Target, a lipocalin/cytosolic fatty-acid binding domain-containing protein from Daphnia (possibly one domain of it): MTKFEGTFTNFKNEKLDEFYSAIGIPWVARKMMTASSPTIEISKKDDKWTIKTSTLMSSTSNTFQLGEEYEETMMGGRSIKNTATVEDNKMTISSQSDRGKSQRVMEFSDDGFIMTMTHEKTDIVAVRHFKRT
Starting binder, a nanobody: QVQLQESGGGLVQAGGSLRLSCAASGSIISDYISGWYRQAPGKQRELVAVIFGRTTIYADSVKGRFTISRDNAKNTVYLQMDSLRPEDTAVYYCNAVSVKDLFKEYWGQGTQVTVSS

Backbone model:
Amino acid sequence: MTKFEGTFTNFKNEKLDEFYSAIGIPWVARKMMTASSPTIEISKKDDKWTIKTSTLMSSTSNTFQLGEEYEETMMGGRSIKNTATVEDNKMTISSQSDRGKSQRVMEFSDDGFIMTMTHEKTDIVAVRHFKRT
Amino acid sequence: QVQLQESGGGLVQAGGSLRLSCAASGSIISDYISGWYRQAPGKQRELVAVIFGRTTIYADSVKGRFTISRDNAKNTVYLQMDSLRPEDTAVYYCNAVSVKDLFKEYWGQGTQVTVSS
């Protein structure tokens, strides 16, 4: 049985700066965003999931039910609309914002998860690696 | 909407120091990701230093020599440049990026720094 709950720390990224650049994030902001190694805490109570994300610049918490749209405020003041689903060992967060549609696929293991990030405006695929702590 | 005005540039001998100021008006500078860029003749503009909140980031070429700071009471961002070298010669630009308005960028007019050998 896949364990999605836990605390996870980012330790490796691939093509993250290139990805942010392709979707229009200015260089100064990208430097701050890519230097941050976020910590993600995932918990579940009944049908409600909570994802807390902590970075050098901010800490956010979002509580949602699978399949139900929820709103997340990103750095830059961007409001994005998310729908999260779970299948097997994967949680998928599908997002819509003024910058377009994107997706974060988190594939879980005992050691942590790998997040694959895509956006409709680029062929660049970013990957963030998280270890369970 | 923020407006940025650089000052403090000039001519200095190698090994010397300068302090650049970026005075902000129209908005609170601490609400922005603030940075310094430089552009030497014939070269691409490059990032020098960035500050937001308590976090600072520096280009490798200036680490240990340059310090970015912010004085919230004066609504001003500073770049202290020590141990200056001729290769630091450039026009230095202040930049601010809104974290609340879709990462909109604002630039100062630039200030010349010339380091003589």

Every structure and every outcome below is computed, not measured. Residues are numbered sequentially along each chain as shown.

The site on the target centers on a helical stretch, with Trp27, Val28, Ala29, Lys31, Met32 and Ala35. Beside it lie loop residues Ile25, Pro26, Met57, Met75 and Arg99, and Arg78 on a strand. In the starting model, the binder's Ile33 (CDR1), Val50, Phe52 and Ile57 (CDR2) and Val97 (CDR3) cover the helix together with framework residues Tyr37 and Leu47. Phe103, in CDR3, reaches the loops. Each round changes the running best, which at first is this starting binder.

The first round combines Thr55Val in CDR2 with Lys100Arg and Leu102Pro in CDR3. Thr55 rests on the target's Met32, Lys100 grazes Gly76 and Gly77, and Leu102 packs against Arg78 while its backbone hydrogen-bonds to Gly76 and Arg99. What is your best estimate: do these mutations strengthen, weaken or preserve binding?

Prediction: they strengthen it, by a wide margin, and all three carry forward. Val55 now touches Leu56 as well as Met32, Arg100 grazes Gly76 and Arg78, and Pro102 gives up the hydrogen bonds for light contact with Ile25, Pro26 and Ala29. The binder's Asp101 gains a salt bridge with Arg78, which may help, but the three mutations can't be separated.

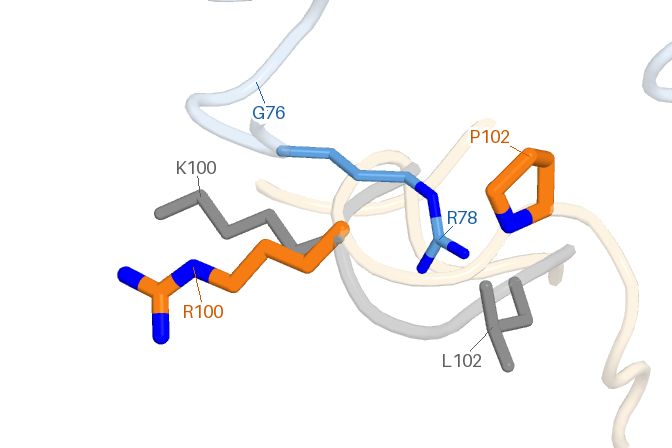
Leu102Pro and Lys100Arg, with the old binder laid onto the new pose: old side chains gray, new ones orange, the target's Gly76 and Arg78 blue. In every panel, a dashed line is a polar contact in that particular model; some don't hold up in repeat predictions, and the text doesn't count them.

Next come Gly35Leu in CDR1 and Asp101Leu and Glu105Pro in CDR3. Gly35 lightly touches Val28, Asp101 forms salt bridges with Arg78 and Arg99, and Glu105 packs on Pro26. Can all three be ordered without worrying about losing binding?

Prediction: no, binding likely drops, and severely; the running best stands. The model no longer places the binder with confidence, so there are no new contacts to read. Losing the negative charge that faces two arginines is a plausible factor, though the blame can't be divided.

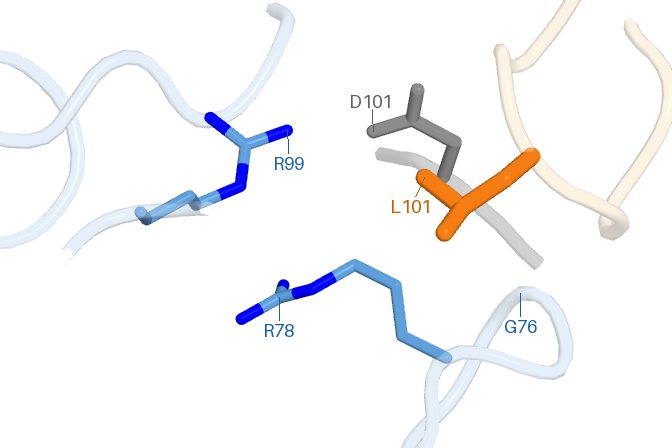
Asp101Leu beside the target's Gly76, Arg78 and Arg99.

Ile33, in CDR1, sits against Val28, Ala29 and Met32. Does Ile33Pro undermine what the running best already does well against the target?

Prediction: yes, it undermines it badly, and the mutation is dropped. No dependable pose remains. Proline is smaller than isoleucine and more rigid, so it probably covers this greasy patch less well and may disturb the loop.

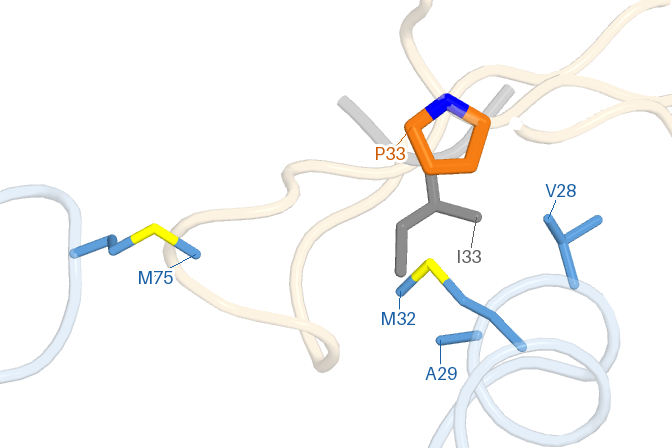
Ile33Pro beside the target's Val28, Ala29, Met32 and Met75.

This round joins Ile51Met and Phe52Met in CDR2 to Asp101Glu in CDR3. Ile51 only brushes Met32, Phe52 packs on Met32 and Met57, and Asp101 bridges Arg78 and Arg99. Do the three together make a better binder?

Prediction: no, a far worse one, and none is kept. The whole pose shifts. Met51 still brushes Met32, Met52 keeps only Met57, and Glu101 keeps its salt bridge with Arg99 but not the one with Arg78, while reaching Ile80 and Ser97. The binder's Tyr37 loses its contacts with Trp27 and Val28. That loss probably matters, but which mutation causes it is unclear.

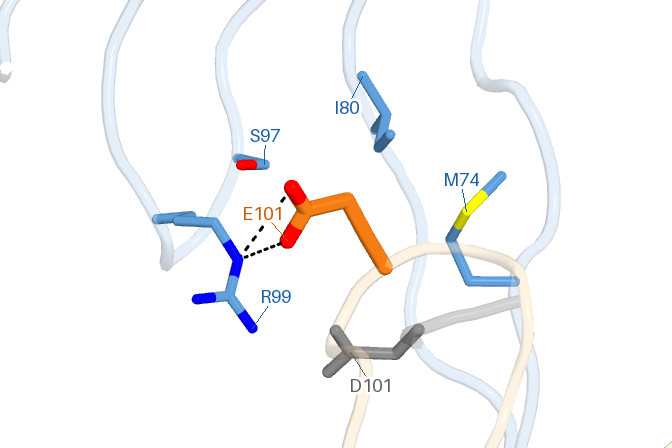
Asp101Glu, with the old binder laid onto the new pose, beside the target's Met74, Ile80, Ser97 and Arg99.

Arg100, in CDR3, makes only slight contact with Gly76 and Arg78. What happens to affinity for the target when Arg100Tyr is introduced?

Prediction: affinity rises, and Tyr100 joins the running best. The new side chain packs on Met75, although the binder's Val50 loses its contact with Met32. The likely gain is an aromatic ring against a hydrophobic side chain, in place of a positive charge near the target's own Arg78.

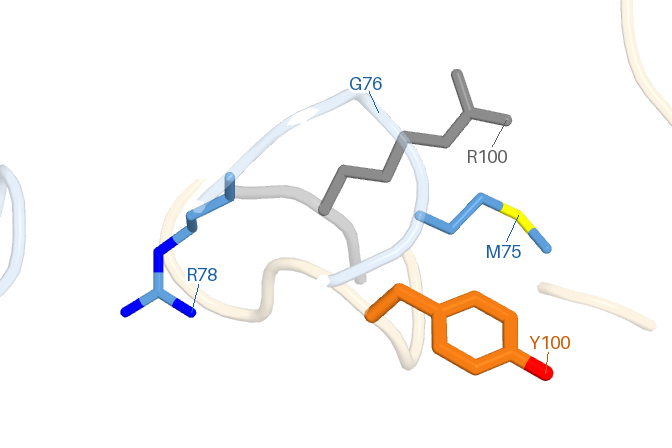
Arg100Tyr beside the target's Met75, Gly76 and Arg78.

Ile28 lies in CDR1 and has no steady contact with the target. Is Ile28Pro harmful or helpful?

Prediction: helpful, apparently, and it is carried forward. Pro28 doesn't touch the target either, so the contacts leave this improvement unexplained.

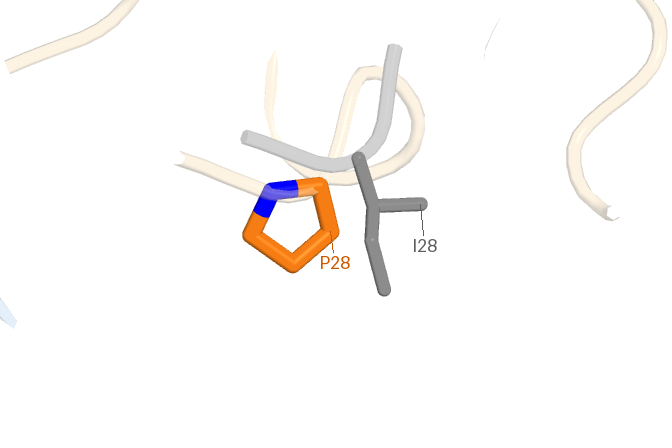
Ile28Pro, with no target residue close enough to be drawn.

Phe103, in CDR3, now packs on Ile23, Gly24, Ile25, Arg78 and Arg99. By your best estimate, does Phe103Gln strengthen, weaken or preserve binding?

Prediction: it weakens binding drastically, so Phe103 stays. The Gln103 side chain hydrogen-bonds to the backbone of Ile23 and also to Arg99, but of the old packing only that on Arg99 survives. Those polar contacts probably don't repay the loss of a large aromatic surface.

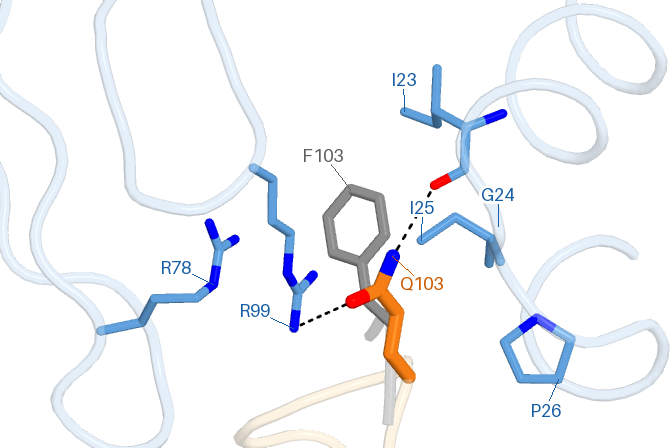
Phe103Gln beside the target's Ile23, Gly24, Ile25, Pro26, Arg78 and Arg99.

Three mutations arrive together: Asp31Arg in CDR1, with Tyr100Arg and Phe103Tyr in CDR3. Asp31 has no steady contact, Tyr100 packs on Met75, and Phe103 fills the spot described in the last round. Can this set be ordered without fear of losing binding?

Prediction: no, binding likely drops, and the set is rejected. Arg31 still touches nothing steadily, Arg100 only skims Met74 and Met75, and Tyr103 keeps most of the old packing but loses Arg78. Giving up the aromatic contact with Met75 may contribute, though the mutations aren't tested apart.

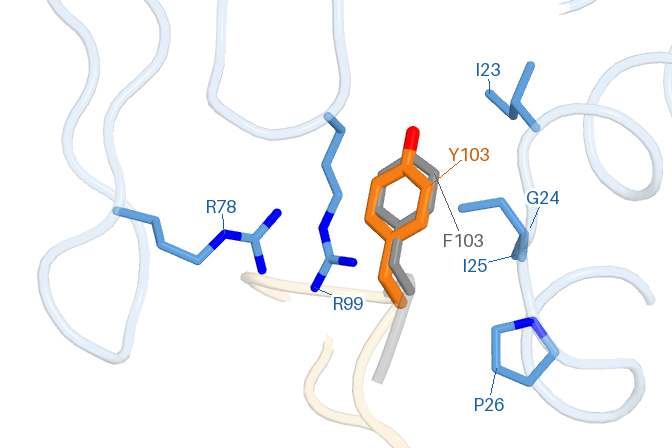
Phe103Tyr beside the target's Ile23, Gly24, Ile25, Pro26, Arg78 and Arg99.

Now four change at once: Ser34Phe in CDR1, Phe52His and Val55Thr in CDR2, and Phe103Trp in CDR3. Ser34 brushes Val28, Phe52 packs on Met32, Leu56 and Met57, Val55 on Met32 and Leu56, and Phe103 on the same five residues as before. Does this group undermine what the running best does well?

Prediction: no, it builds on it, and all four are carried forward. Phe34 and Thr55 keep the contacts of the residues they replace, and His52 loses only Leu56. Trp103 keeps all of Phe103's packing, and its side chain adds a hydrogen bond to the backbone of Ile23. That larger aromatic is a likely contributor, but the group hides each member's share.

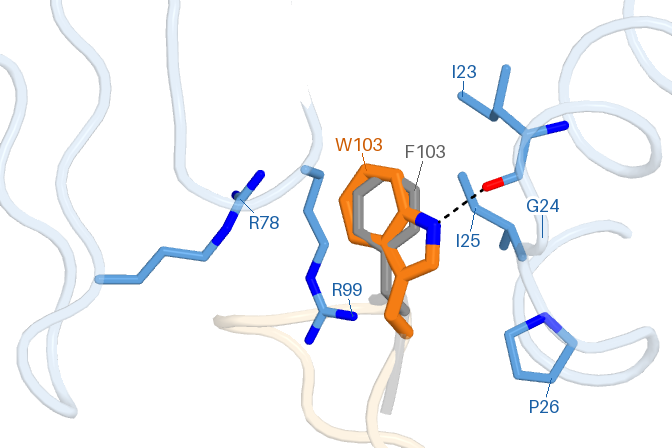
Phe103Trp beside the target's Ile23, Gly24, Ile25, Pro26, Arg78 and Arg99.

Val97, in CDR3, nestles against Pro26, Val28 and Ala29. Does Val97Glu make this a better binder?

Prediction: no, a far worse one, and valine is retained. The binder loses its confident placement. A charged side chain is probably a poor match for three nonpolar neighbors.

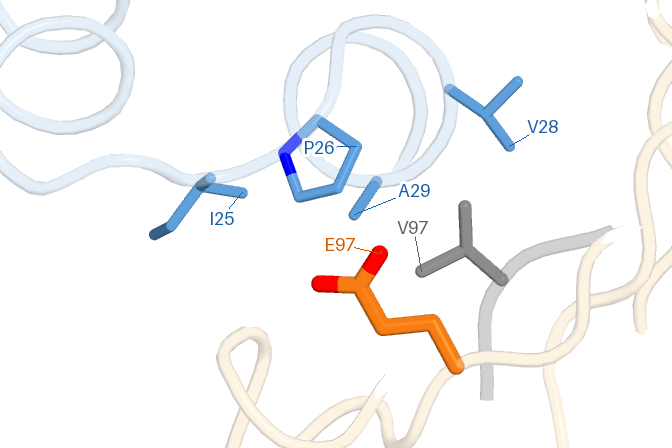
Val97Glu beside the target's Ile25, Pro26, Val28 and Ala29.

The same valine can also be exchanged for something greasy. What happens to affinity when Val97Leu is introduced?

Prediction: affinity falls steeply, and the mutation is discarded. Again no reliable pose emerges. Since leucine is nonpolar too, its extra size is the likelier problem, which suggests that space here is tight.

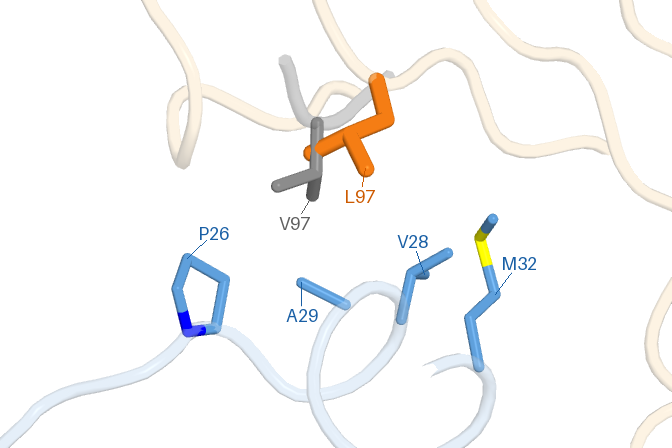
Val97Leu beside the target's Pro26, Val28, Ala29 and Met32.

Tyr100 packs on Met75 from CDR3. Is Tyr100Trp harmful or helpful?

Prediction: neither, apparently; the running best keeps its tyrosine. Trp100 holds on to Met75 and adds Ser58. One aromatic seems to do the work of the other here, and the added contact brings no clear gain.

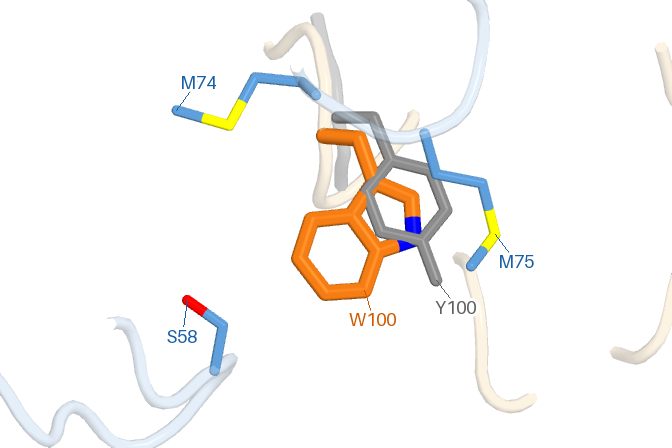
Tyr100Trp beside the target's Ser58, Met74 and Met75.

Gly35, in CDR1, has no side chain and just touches Val28. What is your best estimate for Gly35Phe: stronger, weaker or unchanged binding?

Prediction: far weaker, and glycine stays. The modelled complex loses its defined arrangement. A bulky ring probably doesn't fit where glycine leaves room.

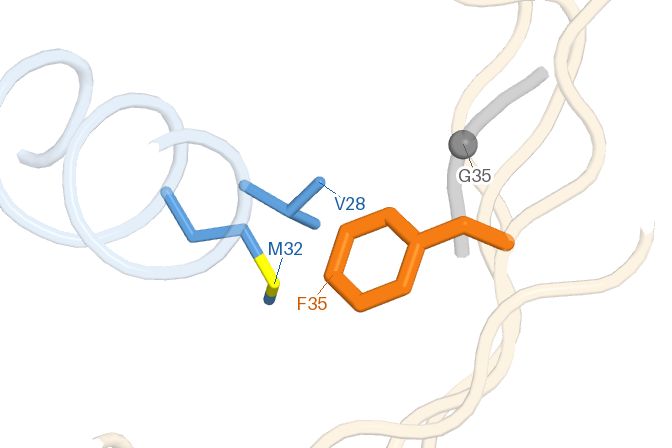
Gly35Phe beside the target's Val28 and Met32.

Ile51, in CDR2, meets Met32 only lightly. Can Ile51Met be ordered on its own without worrying about losing binding?

Prediction: yes, binding should hold about steady, though with no gain the mutation isn't adopted. Met51 touches Met32 just as lightly, and the binder's Asn95 comes to rest on Val28. Both side chains are hydrophobic and the contact is slight, so a small effect is unsurprising.

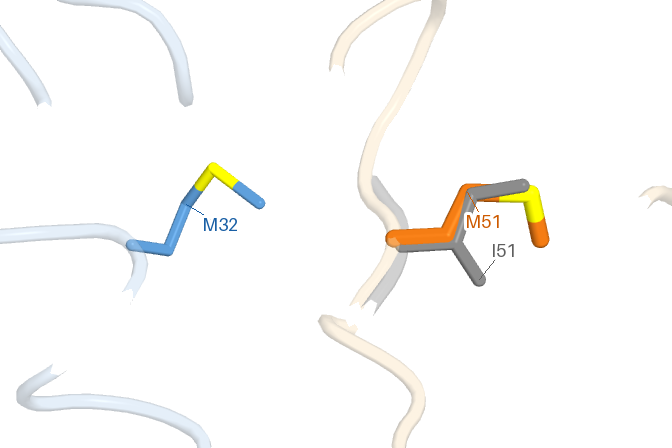
Ile51Met beside the target's Met32.

Val50, in CDR2, packs on Val28 and Lys31. Does Val50Gln undermine the running best?

Prediction: yes, severely, and valine remains. No trustworthy pose is left. Glutamine is both longer and more polar than valine, and either property could spoil the fit against the helix.

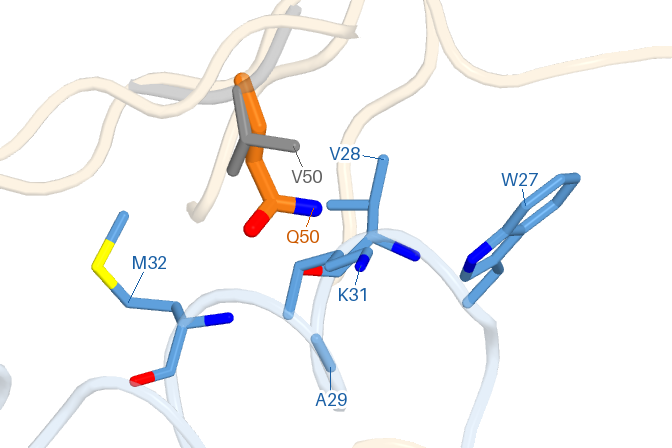
Val50Gln, with the variant laid onto the earlier design's pose, beside the target's Trp27, Val28, Ala29, Lys31 and Met32.

This round takes His52Phe and Ile57Tyr in CDR2 with Tyr100Phe in CDR3. His52 packs on Met32 and Met57, Ile57 on Lys31 and Met32, and Tyr100 on Met75. Does the trio make a better binder?

Prediction: no, it's about the same, and the running best is unchanged. Phe52 regains Leu56, Tyr57 keeps Lys31 but loses Met32, and Phe100 stays on Met75. Gains and losses may offset one another, but individual effects remain hidden.

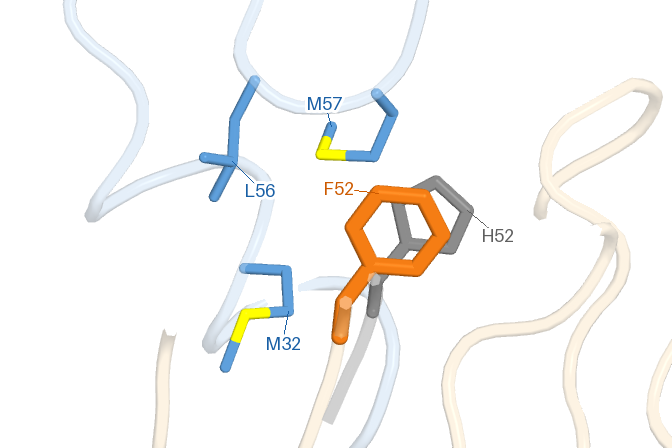
His52Phe beside the target's Met32, Leu56 and Met57.

Ile33Ala in CDR1, Val50Trp in CDR2 and Val99Met in CDR3 come as a set. Ile33 packs on Val28, Ala29, Met32 and Met57, Val50 on Val28 and Lys31, and Val99 on Met57. What happens to affinity?

Prediction: affinity falls sharply, and the set is refused. The interface can't be modelled with confidence. Alanine offers less surface and tryptophan demands more room, so either could be at fault; the set doesn't say which.

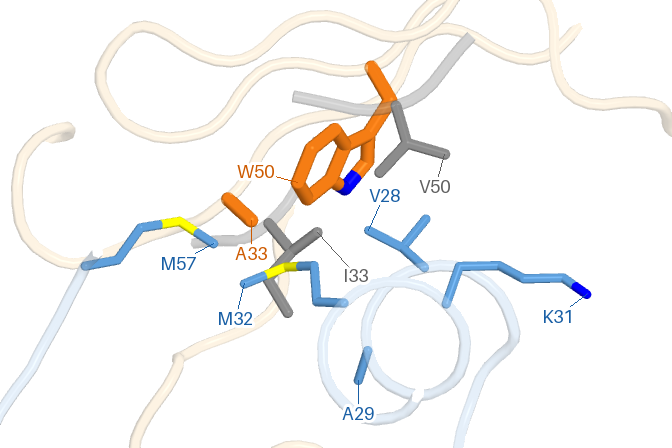
Ile33Ala and Val50Trp beside the target's Val28, Ala29, Lys31, Met32 and Met57.

Asp101, in CDR3, packs on Arg78 and forms salt bridges with both Arg78 and Arg99. Is Asp101Glu, now alone, harmful or helpful?

Prediction: harmful, apparently, so aspartate stays. Glu101 still packs on Arg78 but keeps only the salt bridge with Arg99, and it comes close to the binder's own Asp98, a like charge. The longer acid seems to suit this spot less well.

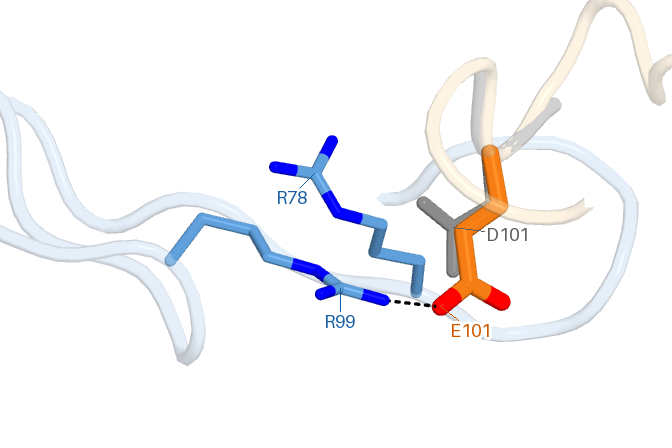
Asp101Glu beside the target's Arg78 and Arg99.

The overall best is therefore the running best left by the round that brought in Trp103, and it is predicted to bind far better than the starting binder.
Final binder: QVQLQESGGGLVQAGGSLRLSCAASGSPISDYIFGWYRQAPGKQRELVAVIHGRTTIYADSVKGRFTISRDNAKNTVYLQMDSLRPEDTAVYYCNAVSVYDPWKEYWGQGTQVTVSS

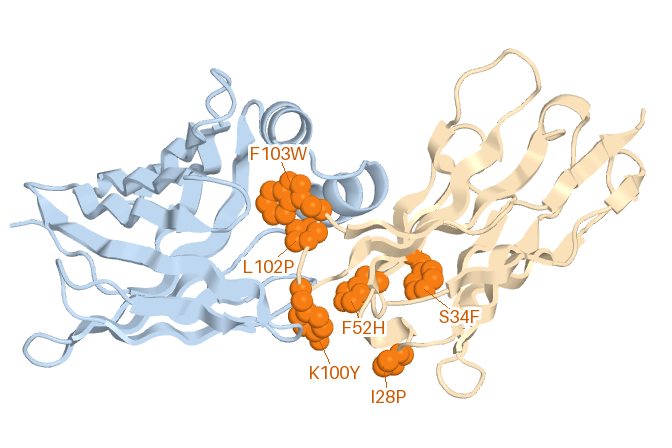
The whole final complex, target pale blue and binder pale orange, with the side chains that differ from the start as orange spheres.

What does this target want from a binder? The predictions favor a closely fitted nonpolar surface over the helix around Val28 and Met32. Ile33, Val50 and Val97 carry much of it: proline at 33, glutamine at 50, and either glutamate or leucine at 97 each cost a great deal alone. Gly35 should stay small, since phenylalanine there is just as costly. Tyr37 and Leu47 also cover the helix but were never varied.

Toward the loops, position 103 calls for a large aromatic; glutamine fails there, and tryptophan arrived within a group that improved the design. Position 100 favors an aromatic against Met75, with tyrosine better than arginine and tryptophan about equal to tyrosine. Position 101 favors aspartate, placed between Arg78 and Arg99, over the longer glutamate.

Position 51 tolerates methionine, and 52 seems to accept histidine or phenylalanine, though only grouped mutations show it. Proline at 28 helps for reasons the contacts don't reveal. Above all, the predictions advise against adding bulk, charge or polarity where the binder meets the helix closely.